# Shaping a nanobody against an Alteromonas GGDEF protein

The starting design is a nanobody of 114 residues, set against a helix and the neighbouring strands of a GGDEF domain-containing protein from Alteromonas. Every structure and binding effect here is computed rather than measured.

Target: MKKALKSDSTSCVALLDVDNFKKINDRYGHLVGDEVLTTLTRTIQKRIRKSDKLCRYGGEEFLIYFSDTDQQSAKRILDELNASLPRRKLWSGTDQKFSVSFSSGLLDVNGETNLDTIIKACDDLLYKAKREGRARVAAFSF

Starting binder: QVQLVESGGGLVQAGGSLRLSCAASGSISNFIIMGWYRQAPGKQRELVAAIYRAGLTKYADSVKGRFTLSRDNAKNTVYLQMNSLKPEDTAVYYCNVLGYREYWGQGTQVTVSS

Co-folded model of the target and the binder:
Amino acid sequence: MKKALKSDSTSCVALLDVDNFKKINDRYGHLVGDEVLTTLTRTIQKRIRKSDKLCRYGGEEFLIYFSDTDQQSAKRILDELNASLPRRKLWSGTDQKFSVSFSSGLLDVNGETNLDTIIKACDDLLYKAKREGRARVAAFSF
Amino acid sequence: QVQLVESGGGLVQAGGSLRLSCAASGSISNFIIMGWYRQAPGKQRELVAAIYRAGLTKYADSVKGRFTLSRDNAKNTVYLQMNSLKPEDTAVYYCNVLGYREYWGQGTQVTVSS
Repeated sequence: MKKALKSDSTSCVALLDVDNFKKINDRYGHLVGDEVLTTLTRTIQKRIRKSDKLCRYGGEEFLIYFSDTDQQSAKRILDELNASLPRRKLWSGTDQKFSVSFSSGLLDVNGETNLDTIIKACDDLLYKAKREGRARVAAFSF
Repeated sequence: QVQLVESGGGLVQAGGSLRLSCAASGSISNFIIMGWYRQAPGKQRELVAAIYRAGLTKYADSVKGRFTLSRDNAKNTVYLQMNSLKPEDTAVYYCNVLGYREYWGQGTQVTVSS
């Protein structure tokens, strides 16, 4: 992640959070929660490019670096990812179907190399996405 | 509810300086991003400078090294210091605040004479 931030190319960073993850764990247990996280990881990995980076930032948070990708394009990718997540899936060890989604904060990072500052800015935008109804991207376009 | 009032515009000779102010009626310390846009006659509104609550600042290439964005949380005010002004900087300058909603000021005219 830090090496990629030194590029002078157009790049974006997104912080993602699985919507209602505590409720999923509380209702269905941590094994179902882990299956949700694994599903999200695989879905993201299939969609992003080899030059992009994905890391697990916390229990249910993911950090994506979109190399050589403008903010509009990165937002489309995130929206596609949300649309591609299972809907009304019967998860292992449950007898109820439920859908999974994530919220994200997205910003273009051209010229900025301080990862902590970038993550804090993404976190503020992620909070806005959650307040606006979840399952969406909050971004500030330049 | 946040209300934004811009001030500090006016007429200045090329090479001169102006300092724009944007005073907010609500708590500016809770904003996510605050910035300045400008719009010249017949052109689209364009970003000039922005500051994130987290401390990240960004500037349009055309103003880098000449303009400096700063904030004073005690006064609920952000400032745009514009140095080495050029005729092409002539525009209406708008304050913009992104919080849980987006807010725009009414604009302040900056005119740079050759």

Numbering runs sequentially along each chain, without an antibody scheme. Residues discussed up to position 100 are the binder's, and those from 107 onward are the target's.

The binder's CDR2 loop makes much of the contact, with salt bridges from Arg53 to target Asp124 and from Lys58 to target Asp108. CDR1 and CDR3 lie along the helix, while framework Leu47 meets target Phe142. Each variant is made from, and compared with, the best design so far, called the baseline.

## CDR2 and the neighbouring loops

Binder Leu56 rests against target Leu107 and Glu112, and Tyr100 against Arg131. Should changing leucine 56 to phenylalanine and tyrosine 100 to methionine make binding worse? Yes, the prediction is worse, and the baseline stays. The variant has no reliable placement, so contacts cannot explain the loss.

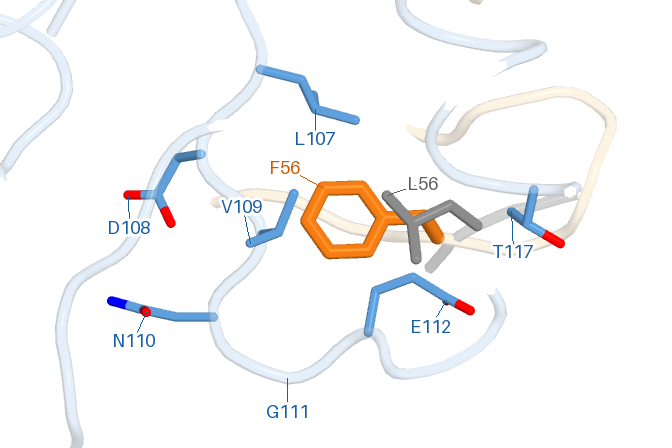
Leucine 56 to phenylalanine near target Leu107 and Glu112, with the old side chain gray, the new one orange and target residues blue. In every panel, a dashed line is a polar contact in that particular model; the description keeps to bonds found in a majority of the models.

Binder Tyr52 lies against target Leu107 and Ala121, and Leu98 against Lys128. Is changing tyrosine 52 to histidine and leucine 98 to isoleucine bad news? Yes, predicted binding falls. The docking is uncertain, though a smaller, polar ring may suit those nonpolar neighbours poorly.

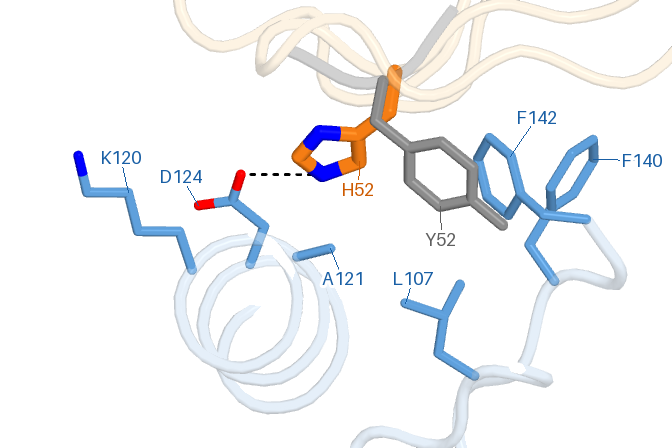
Tyrosine 52 to histidine near target Leu107 and Ala121.

Binder Gly55 grazes target Thr117, beside Leu56 on Leu107 and Glu112. What do glycine 55 to arginine and leucine 56 to isoleucine do to binding? They are predicted to impair it. No dependable pose emerges to show which edit is responsible.

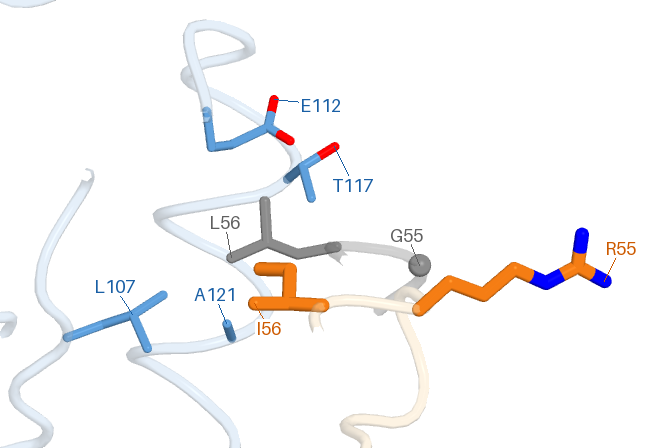
Glycine 55 to arginine and leucine 56 to isoleucine near target Leu107, Glu112 and Thr117.

Binder Tyr52 still covers target Leu107 and Ala121, and Tyr100 meets Arg131. In which direction do tyrosine 52 to lysine and tyrosine 100 to aspartate push binding? Sharply downward, in the prediction. The pose is unresolved, but placing a charge against nonpolar side chains at 52 is plausibly costly.

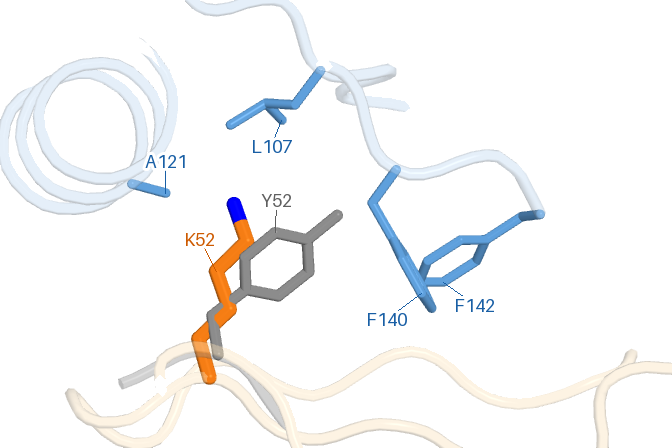
Tyrosine 52 to lysine, laid onto the baseline pose near target Leu107 and Ala121.

Binder Ile33 touches target Phe140, while Lys58 meets Phe142 and holds Asp108 by its charge and backbone. Would isoleucine 33 to methionine with lysine 58 to tyrosine bind weaker or stronger? Much weaker, the modelling suggests. The variant has no convincing placement, and tyrosine cannot form the salt bridge, which may contribute.

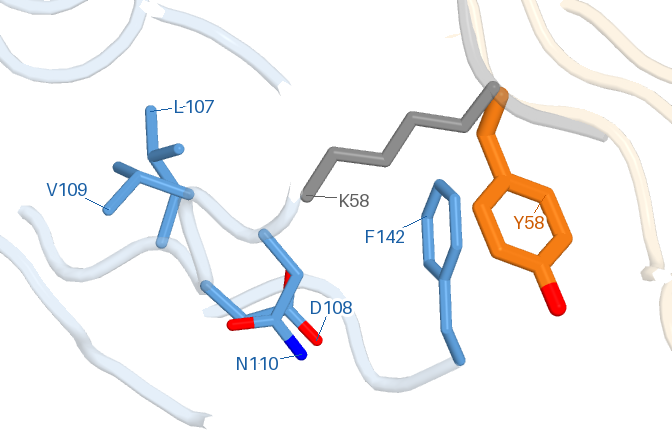
Lysine 58 to tyrosine, laid onto the baseline pose near target Asp108 and Phe142.

## The helix around target Asp124

Binder Phe31, in CDR1, has no lasting contact, and Tyr52 sits on target Leu107 and Ala121. Would phenylalanine 31 to lysine with tyrosine 52 to phenylalanine be preferred over the baseline? Yes, it is predicted to bind far better and becomes the baseline.

The pose shifts. Lys31 pairs with target Asp123 and leans on Tyr127, while Phe52 nestles among Ala121, Asp124, Leu125 and Phe140. Binder Ile33 moves from Phe140 to Asp124 and Leu125, and Arg53 gains Asp123, though Ile32 leaves Asp124 and Lys58 loses its backbone hydrogen bond. Shedding a hydroxyl probably eases burial of the ring, and lysine complements the acidic helix, but their shares cannot be separated.

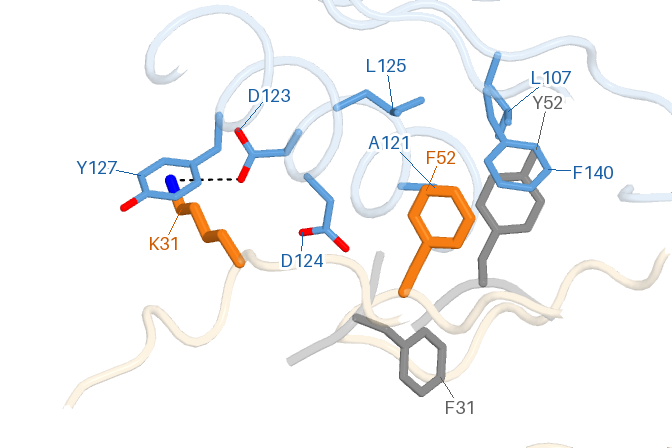
Phenylalanine 31 to lysine and tyrosine 52 to phenylalanine near target Asp123, Leu125, Tyr127 and Phe140.

Binder Arg53 now bridges target Asp123 and Asp124, and Lys58 pairs with Asp108 beside Phe140 and Phe142. Should arginine 53 to tyrosine with lysine 58 to tryptophan bind worse? Yes, far worse by prediction. No trustworthy pose remains, perhaps because these aspartates lose their positive partners.

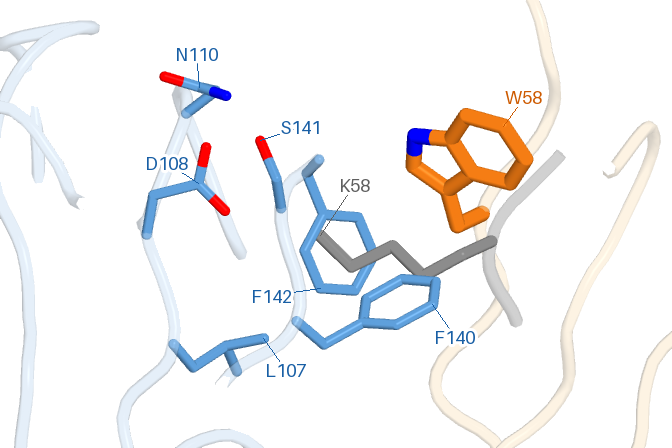
Lysine 58 to tryptophan near target Asp108, Phe140 and Phe142.

With binder Arg53 on those helix aspartates and Leu98 now on target Phe140, is changing arginine 53 to glutamate and leucine 98 to isoleucine bad news? Yes, expected binding drops. Glu53 keeps a backbone hydrogen bond to Asp124 but no salt bridge, and Ile98 only brushes Lys128. Charge repulsion and lost packing probably outweigh a new contact between Lys31 and Asp124.

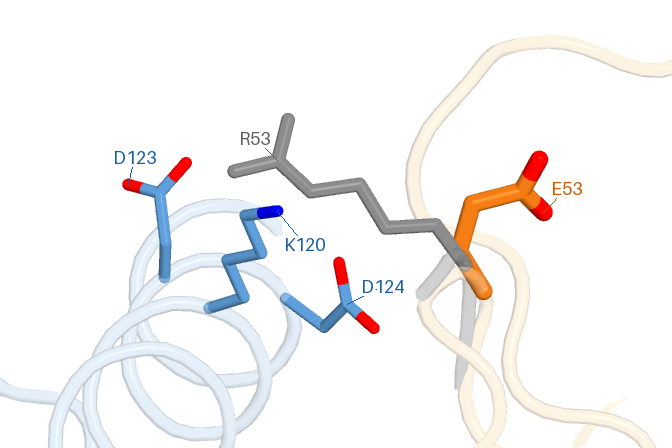
Arginine 53 to glutamate near target Asp123 and Asp124.

Binder Ile32 hardly reaches target Arg131, and Leu98 rests on Phe140. What do isoleucine 32 to histidine and leucine 98 to phenylalanine do to binding? They improve it in the prediction, and both enter the baseline. His32 hydrogen bonds to Arg131, while Phe98 spans Lys128 and Phe140. A polar group seems suited to the charged helix, and a broader side chain to the gap between helix and strand.

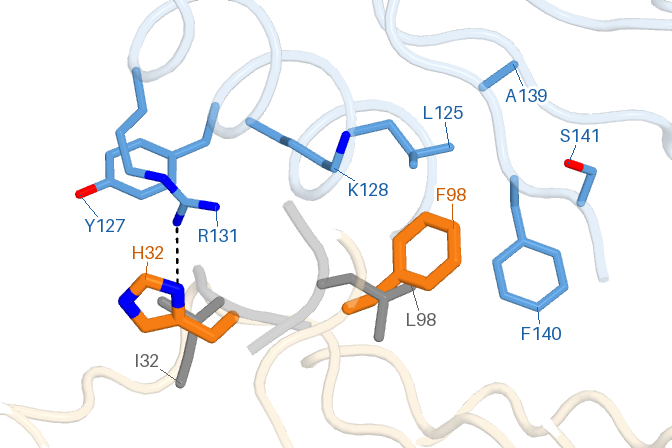
Isoleucine 32 to histidine and leucine 98 to phenylalanine near target Lys128, Arg131 and Phe140.

## The surface around target Phe140

Binder Leu56 now touches target Thr117, and Phe98 lies on Lys128 and Phe140. Which way do leucine 56 to phenylalanine and phenylalanine 98 to tyrosine push binding? Downward, as modelled. Yet Phe56 adds Leu107 and Ala121, and Tyr98 adds a hydrogen bond to the Ser141 backbone. The contacts do not explain this loss.

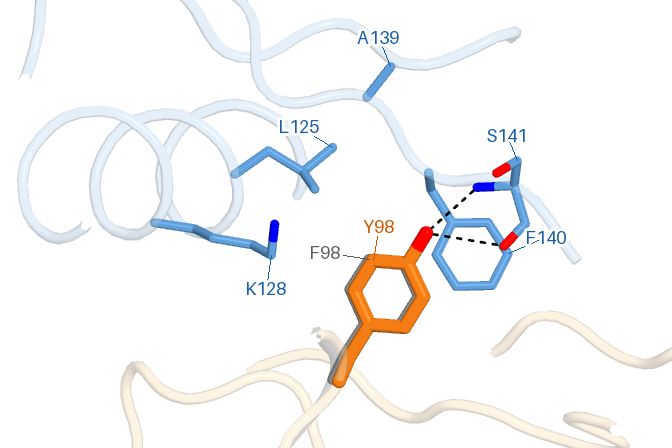
Phenylalanine 98 to tyrosine near target Lys128, Phe140 and Ser141.

Binder Ile33 sits against target Asp124 and Leu125, and Lys58, in this baseline, against Phe140 and Phe142. Would isoleucine 33 to histidine with lysine 58 to isoleucine bind weaker or stronger? Much weaker is the prediction, with no settled pose. Polarity beside Leu125 could hurt, as could losing length and charge at 58.

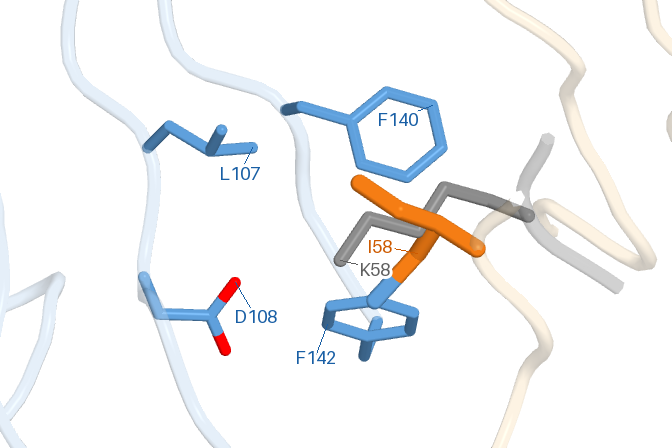
Lysine 58 to isoleucine near target Asp108, Phe140 and Phe142.

Binder Lys31 leans on target Tyr127, and Phe98 on Lys128 and Phe140. Would reverting lysine 31 to phenylalanine and phenylalanine 98 to leucine be preferred? No, the baseline is predicted to bind better. Phe31 finds no stable partner, Leu98 trades Phe140 for Tyr127, and binder His32 moves from Arg131 to Asp124 and Tyr127. At least one of the reverted residues appears to be useful.

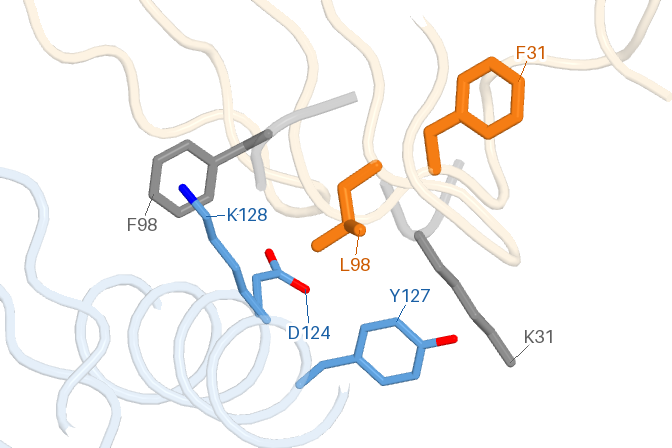
Lysine 31 to phenylalanine and phenylalanine 98 to leucine near target Tyr127 and Lys128, with the old binder laid onto the new pose.

Binder Phe52 sits among target Ala121, Asp124, Leu125 and Phe140, while Tyr59 skims Phe142. Should phenylalanine 52 to tryptophan with tyrosine 59 to phenylalanine bind worse? Yes, the computed loss is large. Trp52 hydrogen bonds to the Ala121 backbone but loses Leu125, and Phe59 remains peripheral. The larger ring probably fits the pocket poorly.

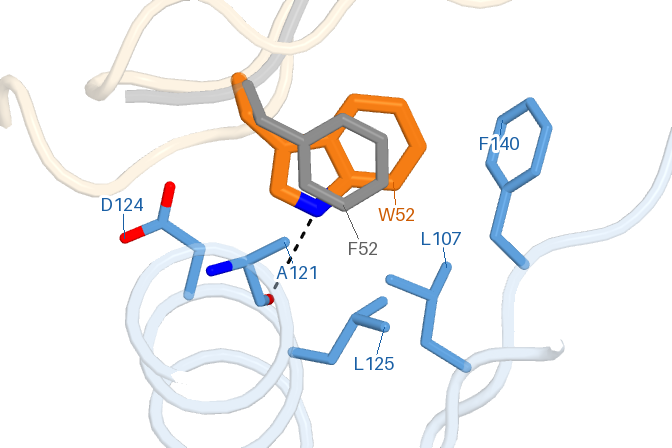
Phenylalanine 52 to tryptophan near target Ala121, Leu125 and Phe140.

With binder Phe52 in that pocket and Ala54 against target Lys120, is changing phenylalanine 52 to valine and alanine 54 to leucine bad news? Yes, predicted binding is far worse. Leu54 still meets Lys120, but Val52 reaches neither Leu125 nor Phe140, suggesting an underfilled pocket. Binder Leu56 and Lys58 gain Leu107, while His32 loses Arg131 and Phe98 loses Phe140.

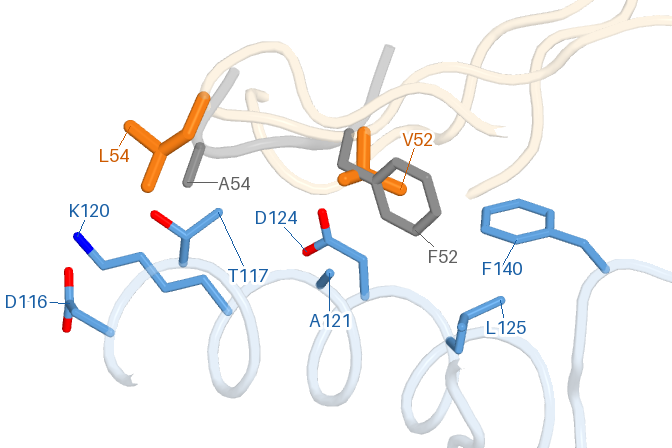
Phenylalanine 52 to valine and alanine 54 to leucine near target Lys120, Leu125 and Phe140.

## Where CDR1 and CDR2 meet the target

Binder His32 hydrogen bonds to target Arg131, and Lys58 lies along Phe140 and Phe142. What do histidine 32 to arginine and lysine 58 to arginine do to binding? They are predicted to improve it, and both join the baseline.

Arg32 bridges target Asp123 and Asp124 and rests on Tyr127, which binder Lys31 releases. Arg58 keeps its aromatic neighbours, adds Leu107 and Asn110, and grips Asp108 by both side chain and backbone. Arginine's reach and broad charged tip probably suit these acidic patches, though neither edit is tested alone.

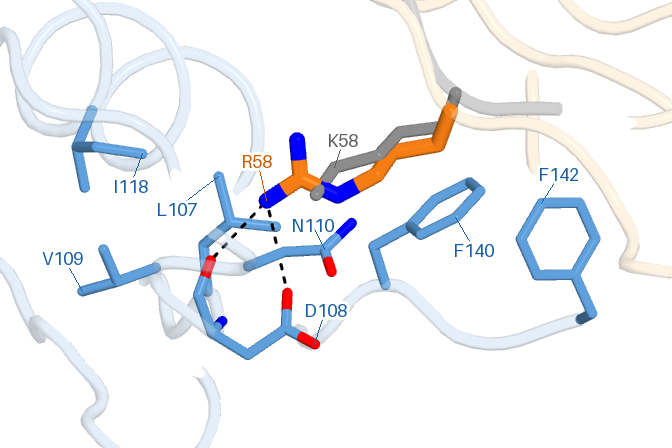
Lysine 58 to arginine near target Leu107, Asp108, Asn110, Phe140 and Phe142.

Binder Ile33 and Phe52 both touch target Asp124 and Leu125, with Phe52 also on Ala121 and Phe140. Which way do isoleucine 33 to methionine and phenylalanine 52 to asparagine push binding? Steeply downward in the prediction, so the baseline stays. The placement is uncertain, but small, polar asparagine seems a poor filler for this pocket.

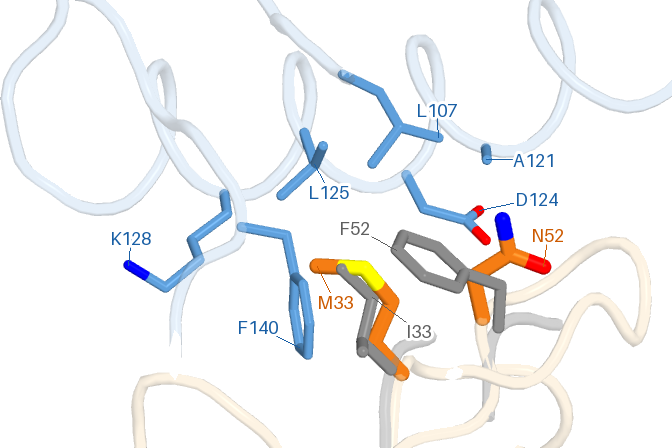
Isoleucine 33 to methionine and phenylalanine 52 to asparagine, laid onto the baseline pose near target Leu125 and Phe140.

## What the target asks of a binder

The best design overall carries Lys31, Arg32, Phe52, Arg58 and Phe98. It has a confidently modelled interface and is predicted to bind far better than the start.

Final binder: QVQLVESGGGLVQAGGSLRLSCAASGSISNKRIMGWYRQAPGKQRELVAAIFRAGLTRYADSVKGRFTLSRDNAKNTVYLQMNSLKPEDTAVYYCNVFGYREYWGQGTQVTVSS

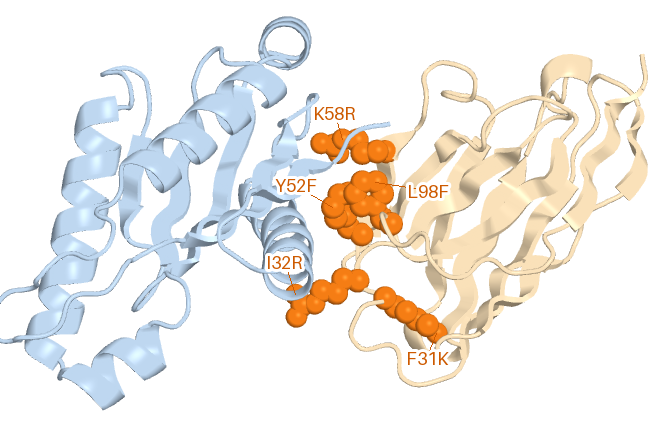
The final complex, with the target pale blue, the binder pale orange and side chains that differ from the start as orange spheres.

The predictions favor a nonpolar centre flanked by positive charge. Phenylalanine at binder position 52 fills the pocket by target Ala121, Leu125 and Phe140, supported by Ile33, Ala50, Phe98 and framework Leu47. Arginines at binder positions 32 and 53 meet target Asp123 and Asp124, and another at 58 meets Asp108. Binder Lys31 arrives with a large predicted gain but has no steady contact in the final model, so its role is less certain.

Because edits come in pairs, the cautions are inferences. The predictions disfavor polar, smaller or bulkier replacements for binder Phe52, loss of positive charge at 53 or 58, and methionine or histidine at 33. They also favor keeping Leu56 and Phe98, where swaps that add contacts can still lower predicted binding.